User: A phenylalanine on a target helix sits among several aromatic side chains of my nanobody. The target is a thiaminase-2/PQQC domain-containing protein from Pocilloporidae.

Target: MKNLRSSTAYKCNTYSISPLMAANKSAKEILASLRNEPFSVETEERLGSHAVVQEASAGTLPLAVVERLLCEQYHIIASDTLSMEHLVARFNANEIIREYFQFFLTGEKIAFDKLLSMAKAMKLSDSHLEGYEPRAEAQAYPSYLCRLVHYGEAPQIAAAIAVNFPAFGRMCSRLADALKKNYHMKEEDLEFLRFFGSGDLDDGAIKAIEAYNAEADKGTFKKVNYSDIKRAVRLLQAYEVMFWDSVFSNR

Starting nanobody: QVQLQESGGGLVQAGGSLRLSCAASGRFPFLPLQGWFRQAPGKEREFVATITWFFGTTYYTDSVKGRFTISRDNAKNTVYLQMNSLKPDDTAVYYCAAQAFNFGINLEASAFDYWGQGTQVTVSS

Predicted structure:
């Protein structure tokens, strides 16, 4: 047992370092911590057992749900393209951060082309996609992303992308497998869903967060703590779940 | 939709150097993973080196580490393989390869969608 007389200052300082430990996390440690948060574990389980994929795998999912997915994604990708354009411009002076968001801008444009191809294969006209009335619950994700893009900071967005996209990609890949197997869709018509892959996005996010924090340490950018990053990631994950729930729902 | 054009092959003496180039063209020539494979006569095609688009992260097969350097010029959509200290065992047709753009980066060889026609590298003793 420690002697209280000479270690009081030591114990006080040690007991108070939790905020400093949060401020001292490396970008890699931030991503690892976010994946271990209870909300991330819960989101992974909800998406892993989601009715869209379960019913598609059983061959009982109405194709109208897949059509709704495409219609909602048409409007989501249009919004996310503008959001990525804004980020590329906003961080133009920092090559690392600019190139990180340029990657996702390029990806959104390619995803849009593939969405149009899949929609055509499912006999959804361009006018149907344009005239579709989006659901508020499905559009919450791009709406909050837009808010982060204008009023948030790059570490919040980069962490959310790195943590969230693998789950979205797995959902899309599992749905594509089921549509091929049980609905006899051609692989060429499933490229939109395959495009979101399940590869590792951490390398880019780590470098973008590190580049941002270097500028924040100089006073150029405002400092972003773990709790701000955590809130953004939690909300985007919640809106991802809302998207899938809404796409599944027959109103 | 992406075309890959190799150049820079040829005949070189052991211990020499060559630089291979692979230019990408077409719609959305931003390729998240580009690299080089090689195939010697009577052998299977083998991985040599890859580089990622954004941050230039490189991967090499063990037999070329320290001798080969992969690099890229994003403005030209071109990837280079600087091959130093060449050995007769490096003799092969070298193929440029690229992964189609995807949000996830997949390092598996089966994930390479675009291939060049190949360029011969011959290392004489």
């Amino acid at each position: 047992m420690k002697n209280l007389r000479s270690s009081t200052a030591y114990k006080c300082n040690t007991y108070s370092i939790s905020p400093l430990m949060a401020a001292n996390k490396s970008a890699k440690e931030i991503l690892a911590s976010l994946r271990n948060e209870p909300f991330s574990v819960e989101t992974e389980e909800r998406l892993g057992s989601h009715a869209v994929v379960q019913e598609a795998s059983a061959g009982t999912l109405p194709l109208a749900v897949v059509e709704r997915l495409l219609c909602e994604q048409y409007h989501i990708i249009a919004s996310d393209t503008l959001s990525m354009e804004h980020l590329v411009a906003r961080f133009n002076a920092n090559e690392i951060i600019r190139e990180y968001f340029q990657f996702f801008l390029t990806g959104e444009k390619i995803a849009f082309d593939k969405l149009l191809s899949m929609a055509k294969a499912m006999k959804l006209s361009d006018s149907h996609l344009e005239g579709y009335e989006p659901r508020a619950e499905a559009q919450a994700y791009p709406s909050y992303l837009c808010r982060l893009v204008h009023y948030g900071e790059a570490p919040q967005i980069a962490a959310a992308i790195a943590v969230n996209f693998p789950a979205f990609g797995r959902m899309c890949s599992r749905l594509a497998d089921a549509l091929k197997k049980n609905y006899h869709m051609k692989e060429e018509d499933l490229e939109f869903l395959r495009f979101f892959g399940s590869g590792d996005l951490d390398d880019g996010a780590i470098k973008a967060i590190e580049a941002y924090n270097a500028e924040a340490d100089k006073g150029t950018f405002k400092k972003v703590n773990y709790s701000d990053i955590k809130r953004a990631v939690r909300l985007l994950q919640a809106y991802e779940v809302m998207f899938w729930d809404s796409v599944f729902s027959n109103r | 939709q992406v075309q890959l054009q190799e150049s820079g092959g040829g005949l070189v003496q052991a211990g020499g150097s060559l630089r291979l180039s692979c230019a990408a063209s077409g719609r959305f020539p931003f390729l998240p993973l580009q690299g080089w494979f090689r195939q010697a006569p009577g052998k299977e095609r083998e991985f040599v080196a890859t580089i990622t688009w954004f941050f230039g992260t490189t991967y090499y097969t063990d037999s070329v580490k320290g001798r080969f350097t992969i690099s890229r010029d994003n403005a030209k959509n071109t990837v280079y393989l600087q091959m130093n200290s060449l050995k007769p065992d490096d003799t092969a047709v070298y193929y440029c390869a690229a992964q189609a753009f995807n949000f996830g980066i997949n390092l598996e060889a089966s994930a390479f969608d675009y291939w060049g026609q190949g360029t011969q590298v011959t290392v004489s003793s």

Reply: That is target F103, numbering each chain sequentially rather than by an antibody scheme. Every structure and binding outcome here comes from computation, not experiment.

User: The binder's own F103, in CDR3, nestles against target F103, F104, G107, F165, F195 and F196. Would the F103L mutant bind less well than the start?

Reply: Yes, less well, by prediction. No reliable pose emerges, but leucine may underfill this aromatic pocket.

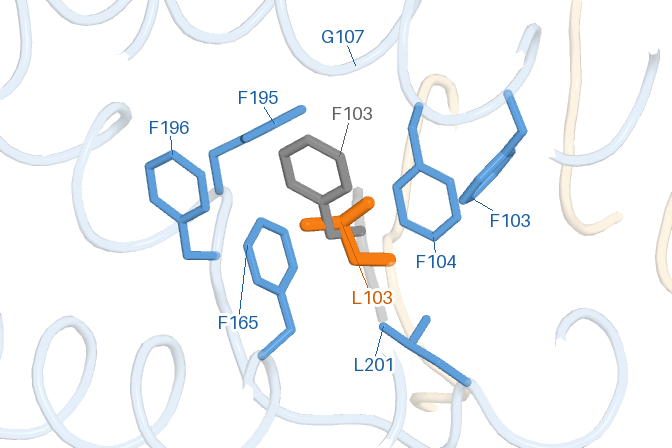
F103L, with the old side chain gray, the new one orange, and target residues including F165 and F195 blue. In every panel, a dashed line is a polar contact in that particular model; the text counts only contacts that most of the models share.

User: Binder N102 hydrogen-bonds to the backbone of target F195. Would binding be better or worse after N102E?

Reply: Worse, the prediction suggests, with placement uncertain. Glutamate cannot donate a hydrogen bond as asparagine does, which may matter.

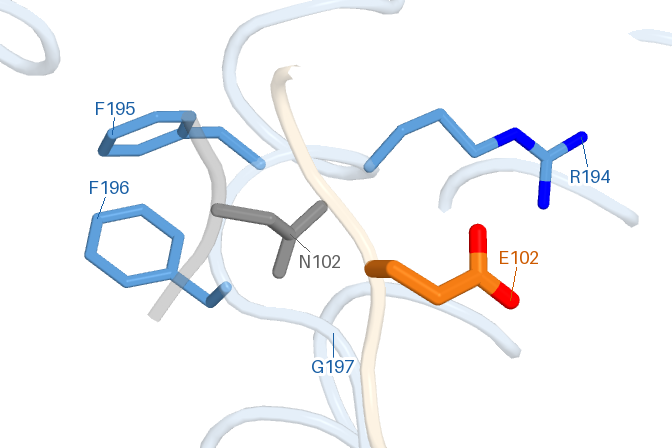
N102E near target R194, F195 and F196.

User: Binder G104, also in CDR3, grazes target G199. Would G104P make the binder better?

Reply: Probably not; it looks worse in the model and has no settled pose. Proline may restrict the loop unfavorably.

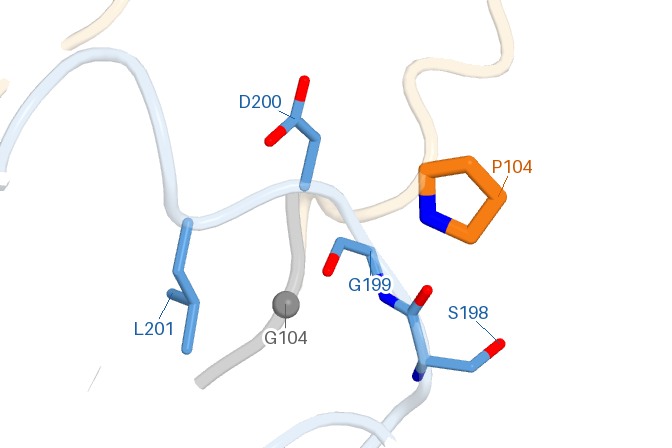
G104P beside target S198 through L201.

User: Does F103P, replacing the binder's ring in the aromatic pocket, leave the target bound more firmly?

Reply: No, less firmly, as computed. The geometry is unresolved, but proline probably both vacates the pocket and constrains the backbone.

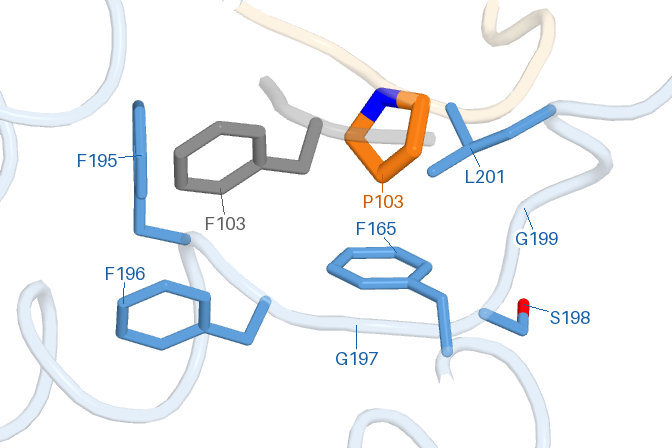
F103P with target F165, F195 and F196.

User: In CDR2, F54 rests on target E99, Y100 and F103. If we swap in F54N, does the binder hold on any differently?

Reply: Not really; predicted binding is similar, so F54 stays. The asparagine only brushes target F103, while binder F55 picks up target Y100, perhaps compensating.

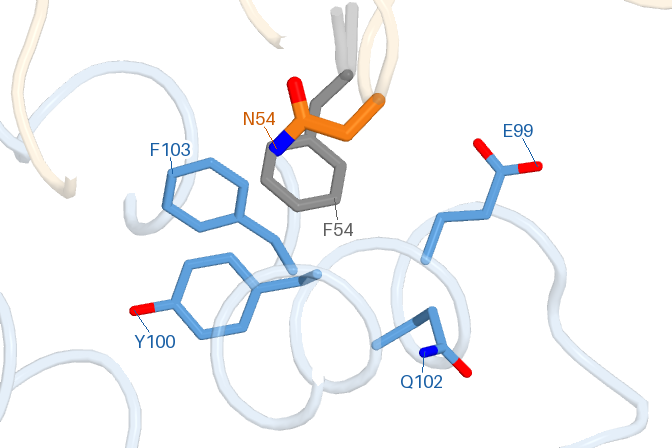
F54N with target E99, Y100 and F103.

User: Judge G104F, at the binder glycine that skims target G199: does binding drop?

Reply: No, predicted binding climbs, making this the best design so far. The ring lies against target F165 and the loop from G197 to L201. The added contact may help, as may simply losing glycine's flexibility.

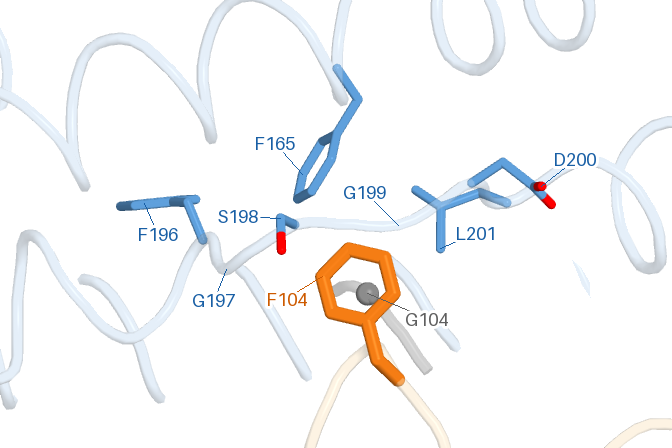
G104F with target F165 and G197 through L201.

User: Binder F101, in CDR3, contacts target F103, T106, G107, I110 and F195. Would F101L bind less well than the best design so far?

Reply: Yes, far less well in the prediction, with no dependable pose. Leucine probably cannot cover the broad patch around the target's tiny G107.

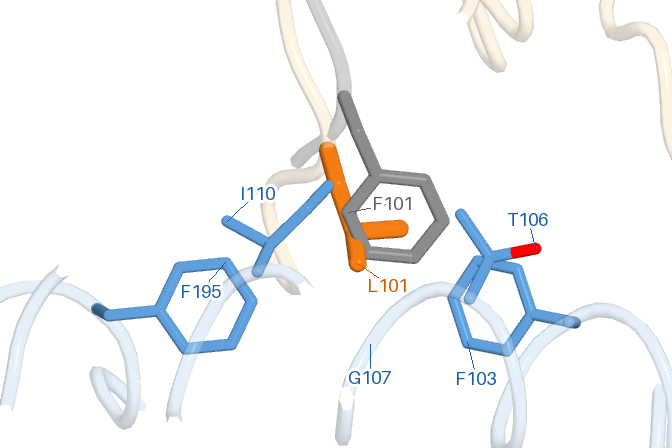
F101L with target T106, G107, I110 and F195.

User: Binder T57, in CDR2, now only grazes target D203 and K207. Would binding be better or worse after T57L?

Reply: Neither; it is expected to be similar, so threonine stays. Leucine leans on both residues, but nonpolar contact with charged side chains may offer little.

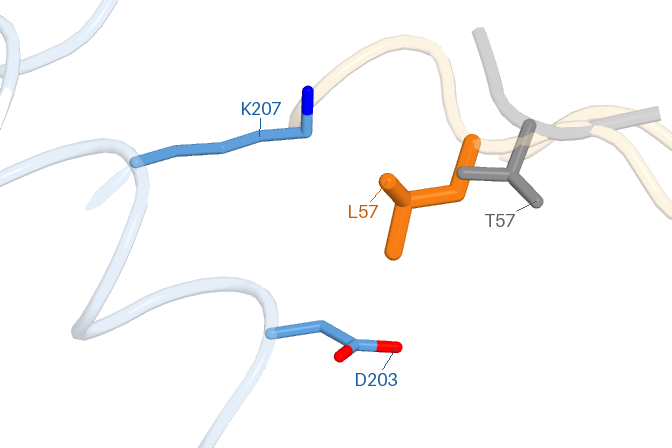
T57L beside target D203 and K207.

User: Would F103K, replacing the ring that meets target F165, F195 and F196, make the binder better?

Reply: Probably not; modelled binding is far worse. No trustworthy pose results, and burying a charge among phenylalanines is likely costly.

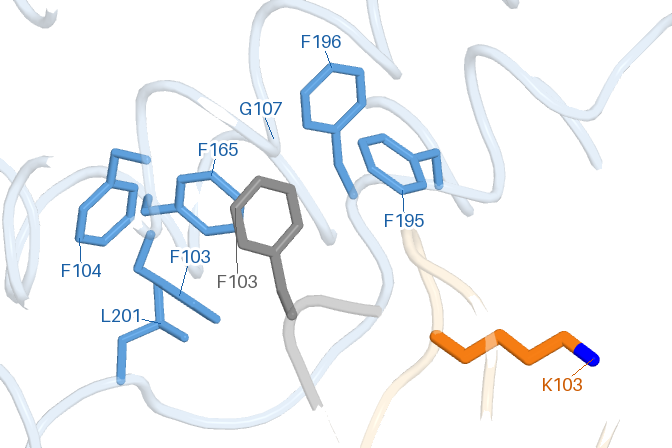
F103K with target F104, F165 and F196.

User: Binder F30, in CDR1, sits against target T106. I'm curious whether F30K leaves the target bound more firmly.

Reply: Yes, more firmly by prediction, so F30K/G104F becomes the best design so far. The lysine has no stable partner, but contacts seen in the starting design return: binder R27 pairs with target D113, and binder F28 meets target K109 and I110. The benefit may come from how CDR1 settles.

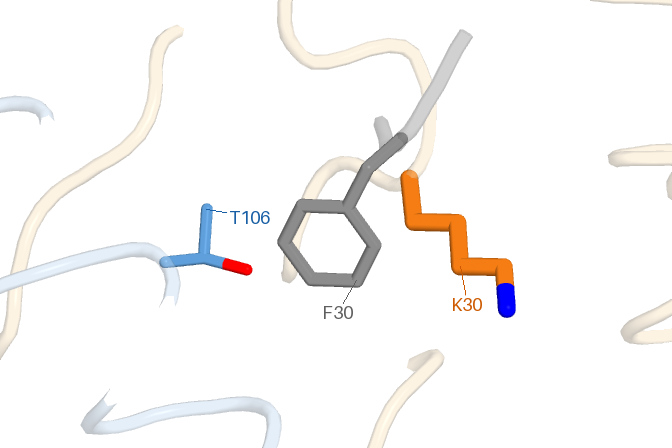
F30K near target T106.

User: If we swap in F103M, exchanging the binder's pocket-filling ring for a flexible chain, does it hold on any differently?

Reply: Yes, it is predicted to lose much of its hold, with no clear placement. Hydrophobicity alone seems insufficient here.

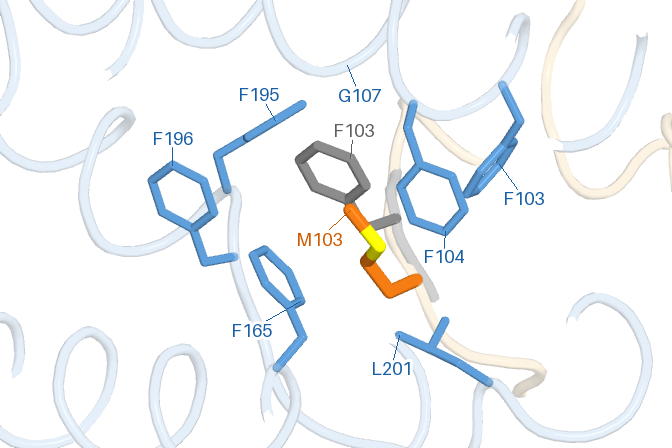
F103M with target F165, F195 and F196.

User: Judge binder F103I, in that same cluster of target phenylalanines: does binding drop?

Reply: Yes, computed binding drops sharply. The pose is uncertain, but isoleucine's branched shape probably substitutes poorly for a flat ring.

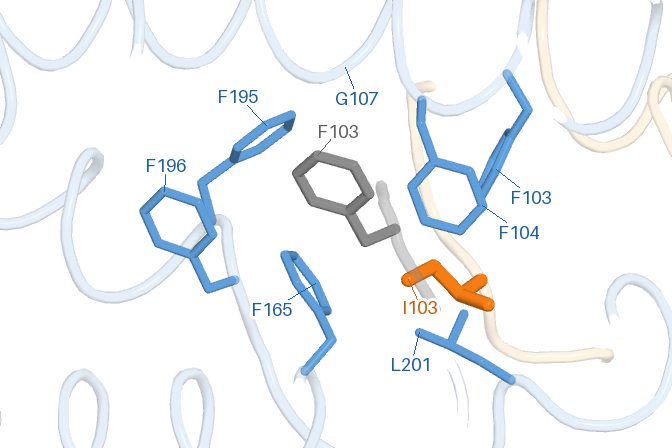
F103I with target F104, G107 and F165.

User: Binder F103 keeps its original pocket contacts in F30K/G104F. Would F103L bind less well on this background?

Reply: Yes, less well, as modelled. Leucine reaches the same target phenylalanines but misses G107, suggesting an incomplete fit. A new salt bridge from binder K30 to target E99 apparently does not compensate.

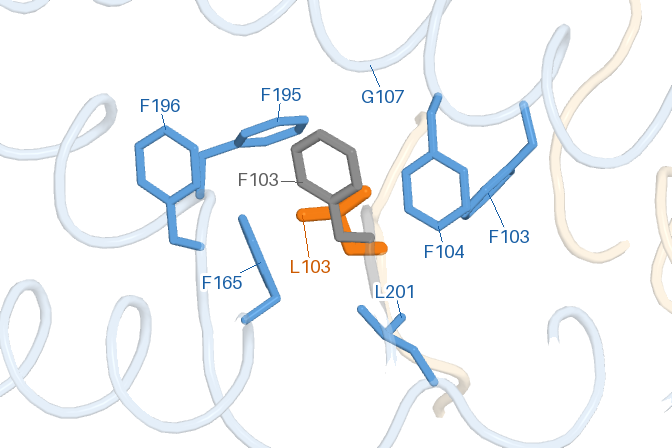
F103L with target F103, G107 and F195.

User: In CDR2, F55 touches target Y100, F103 and G204, with a backbone hydrogen bond to K207. Would the binder bind better or worse after F55G?

Reply: Far better, by prediction, and F30K/F55G/G104F is now the best design so far. Glycine merely brushes target K207. However, binder K30 forms a salt bridge with target E99, and binder W53 rests against that glutamate and hydrogen-bonds to its backbone, while binder F54 leaves target E99 and Q102. Less bulk and more backbone freedom may let CDR2 reseat.

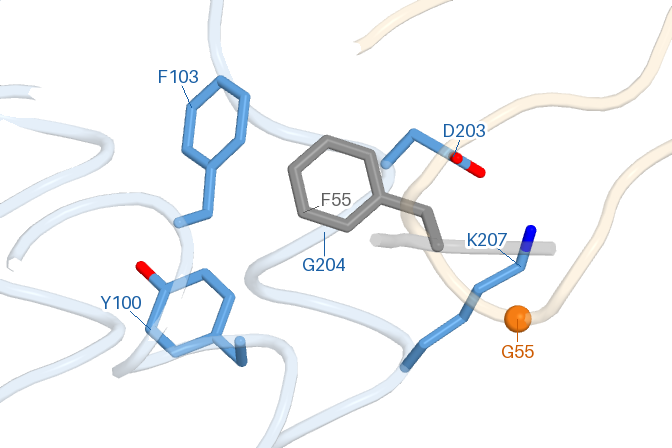
F55G with target Y100, G204 and K207.

User: Binder F103 now contacts target F104, G107, F165, F195 and F196. Would F103E make the binder better?

Reply: Probably not; the prediction is far worse, without a credible pose. A carboxylate would presumably shed water with little reward in this nonpolar pocket.

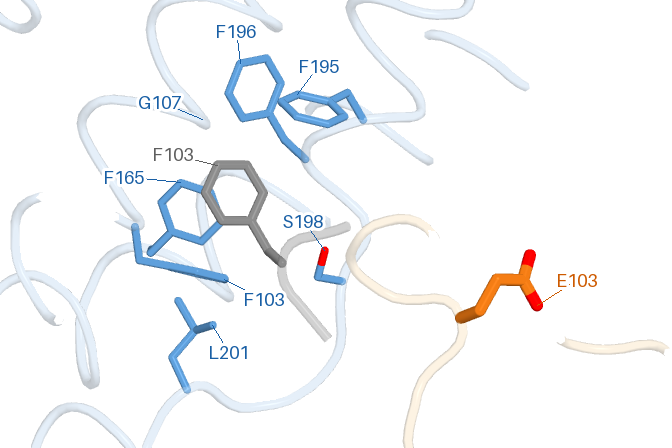
F103E with target F165, F195 and F196.

User: Binder F104 now lies on target S198 and G199. Does F104S leave the target bound more firmly?

Reply: No, about as firmly in the model, so phenylalanine stays. Serine lightly touches target F103, G197, G199 and L201. Binder W53 shifts its packing from target E99 to T106, and binder F103 gains a backbone-to-backbone hydrogen bond with target F195. These adjustments may offset the missing ring.

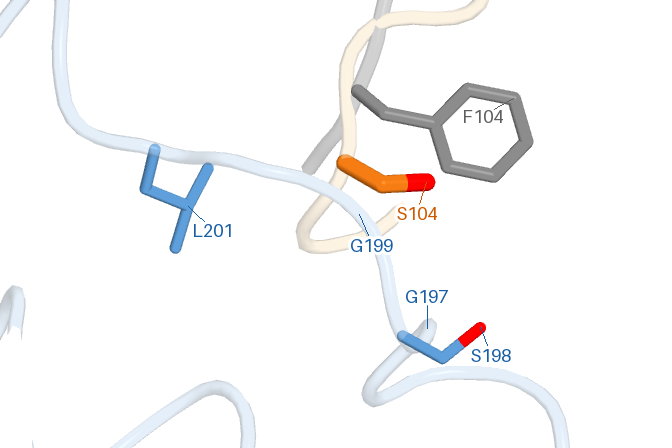
F104S beside target G197, S198, G199 and L201.

User: In CDR1, R27 forms a salt bridge with target D113. If we swap in R27D, does the binder hold on any differently?

Reply: Yes, its predicted hold weakens greatly. Aspartate finds no lasting contact, and binder F28 loses target T106, K109 and I110. Repulsion from target D113 may displace CDR1, outweighing new contacts from binder F54 to target E99 and binder T57 to target D203.

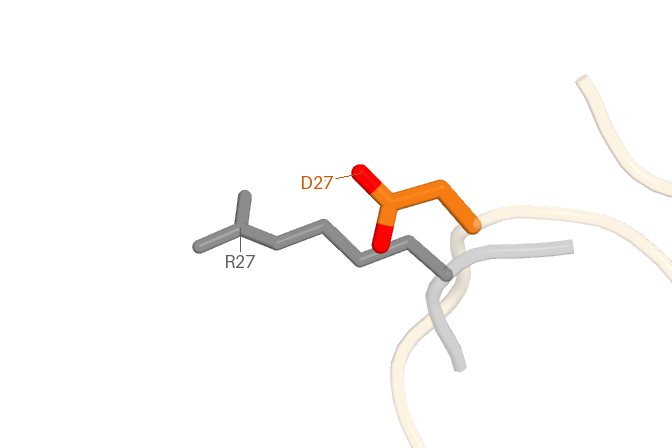
Close-up of the binder's R27D replacement.

User: Which design comes out best overall?

Reply: F30K/F55G/G104F, which has a confidently modelled interface and is predicted to bind far better than the start.

Its sequence: QVQLQESGGGLVQAGGSLRLSCAASGRFPKLPLQGWFRQAPGKEREFVATITWFGGTTYYTDSVKGRFTISRDNAKNTVYLQMNSLKPDDTAVYYCAAQAFNFFINLEASAFDYWGQGTQVTVSS

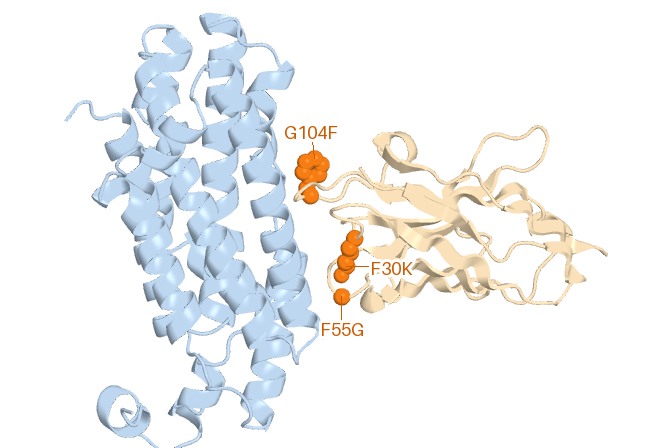
The whole complex, with the target pale blue, the binder pale orange and the F30K/F55G/G104F replacements as orange spheres.

User: What does this target want from a binder?

Reply: The predictions favor phenylalanine at binder positions 101 and 103, the first covering the target helix around G107 and I110, the second filling the pocket lined by target F104, F165, F195 and F196. Between them, asparagine fares better than glutamate. In CDR1, they favor arginine at 27, facing target D113, and lysine over phenylalanine at 30. In CDR2, glycine at 55 is preferred, apparently letting its aromatic neighbors settle.

Binder positions 54 and 57 tolerate the replacements tried, and 104 takes phenylalanine or serine. The predictions argue against proline at binder 104, aspartate at 27, leucine at 101, and every aliphatic or charged replacement tried at 103.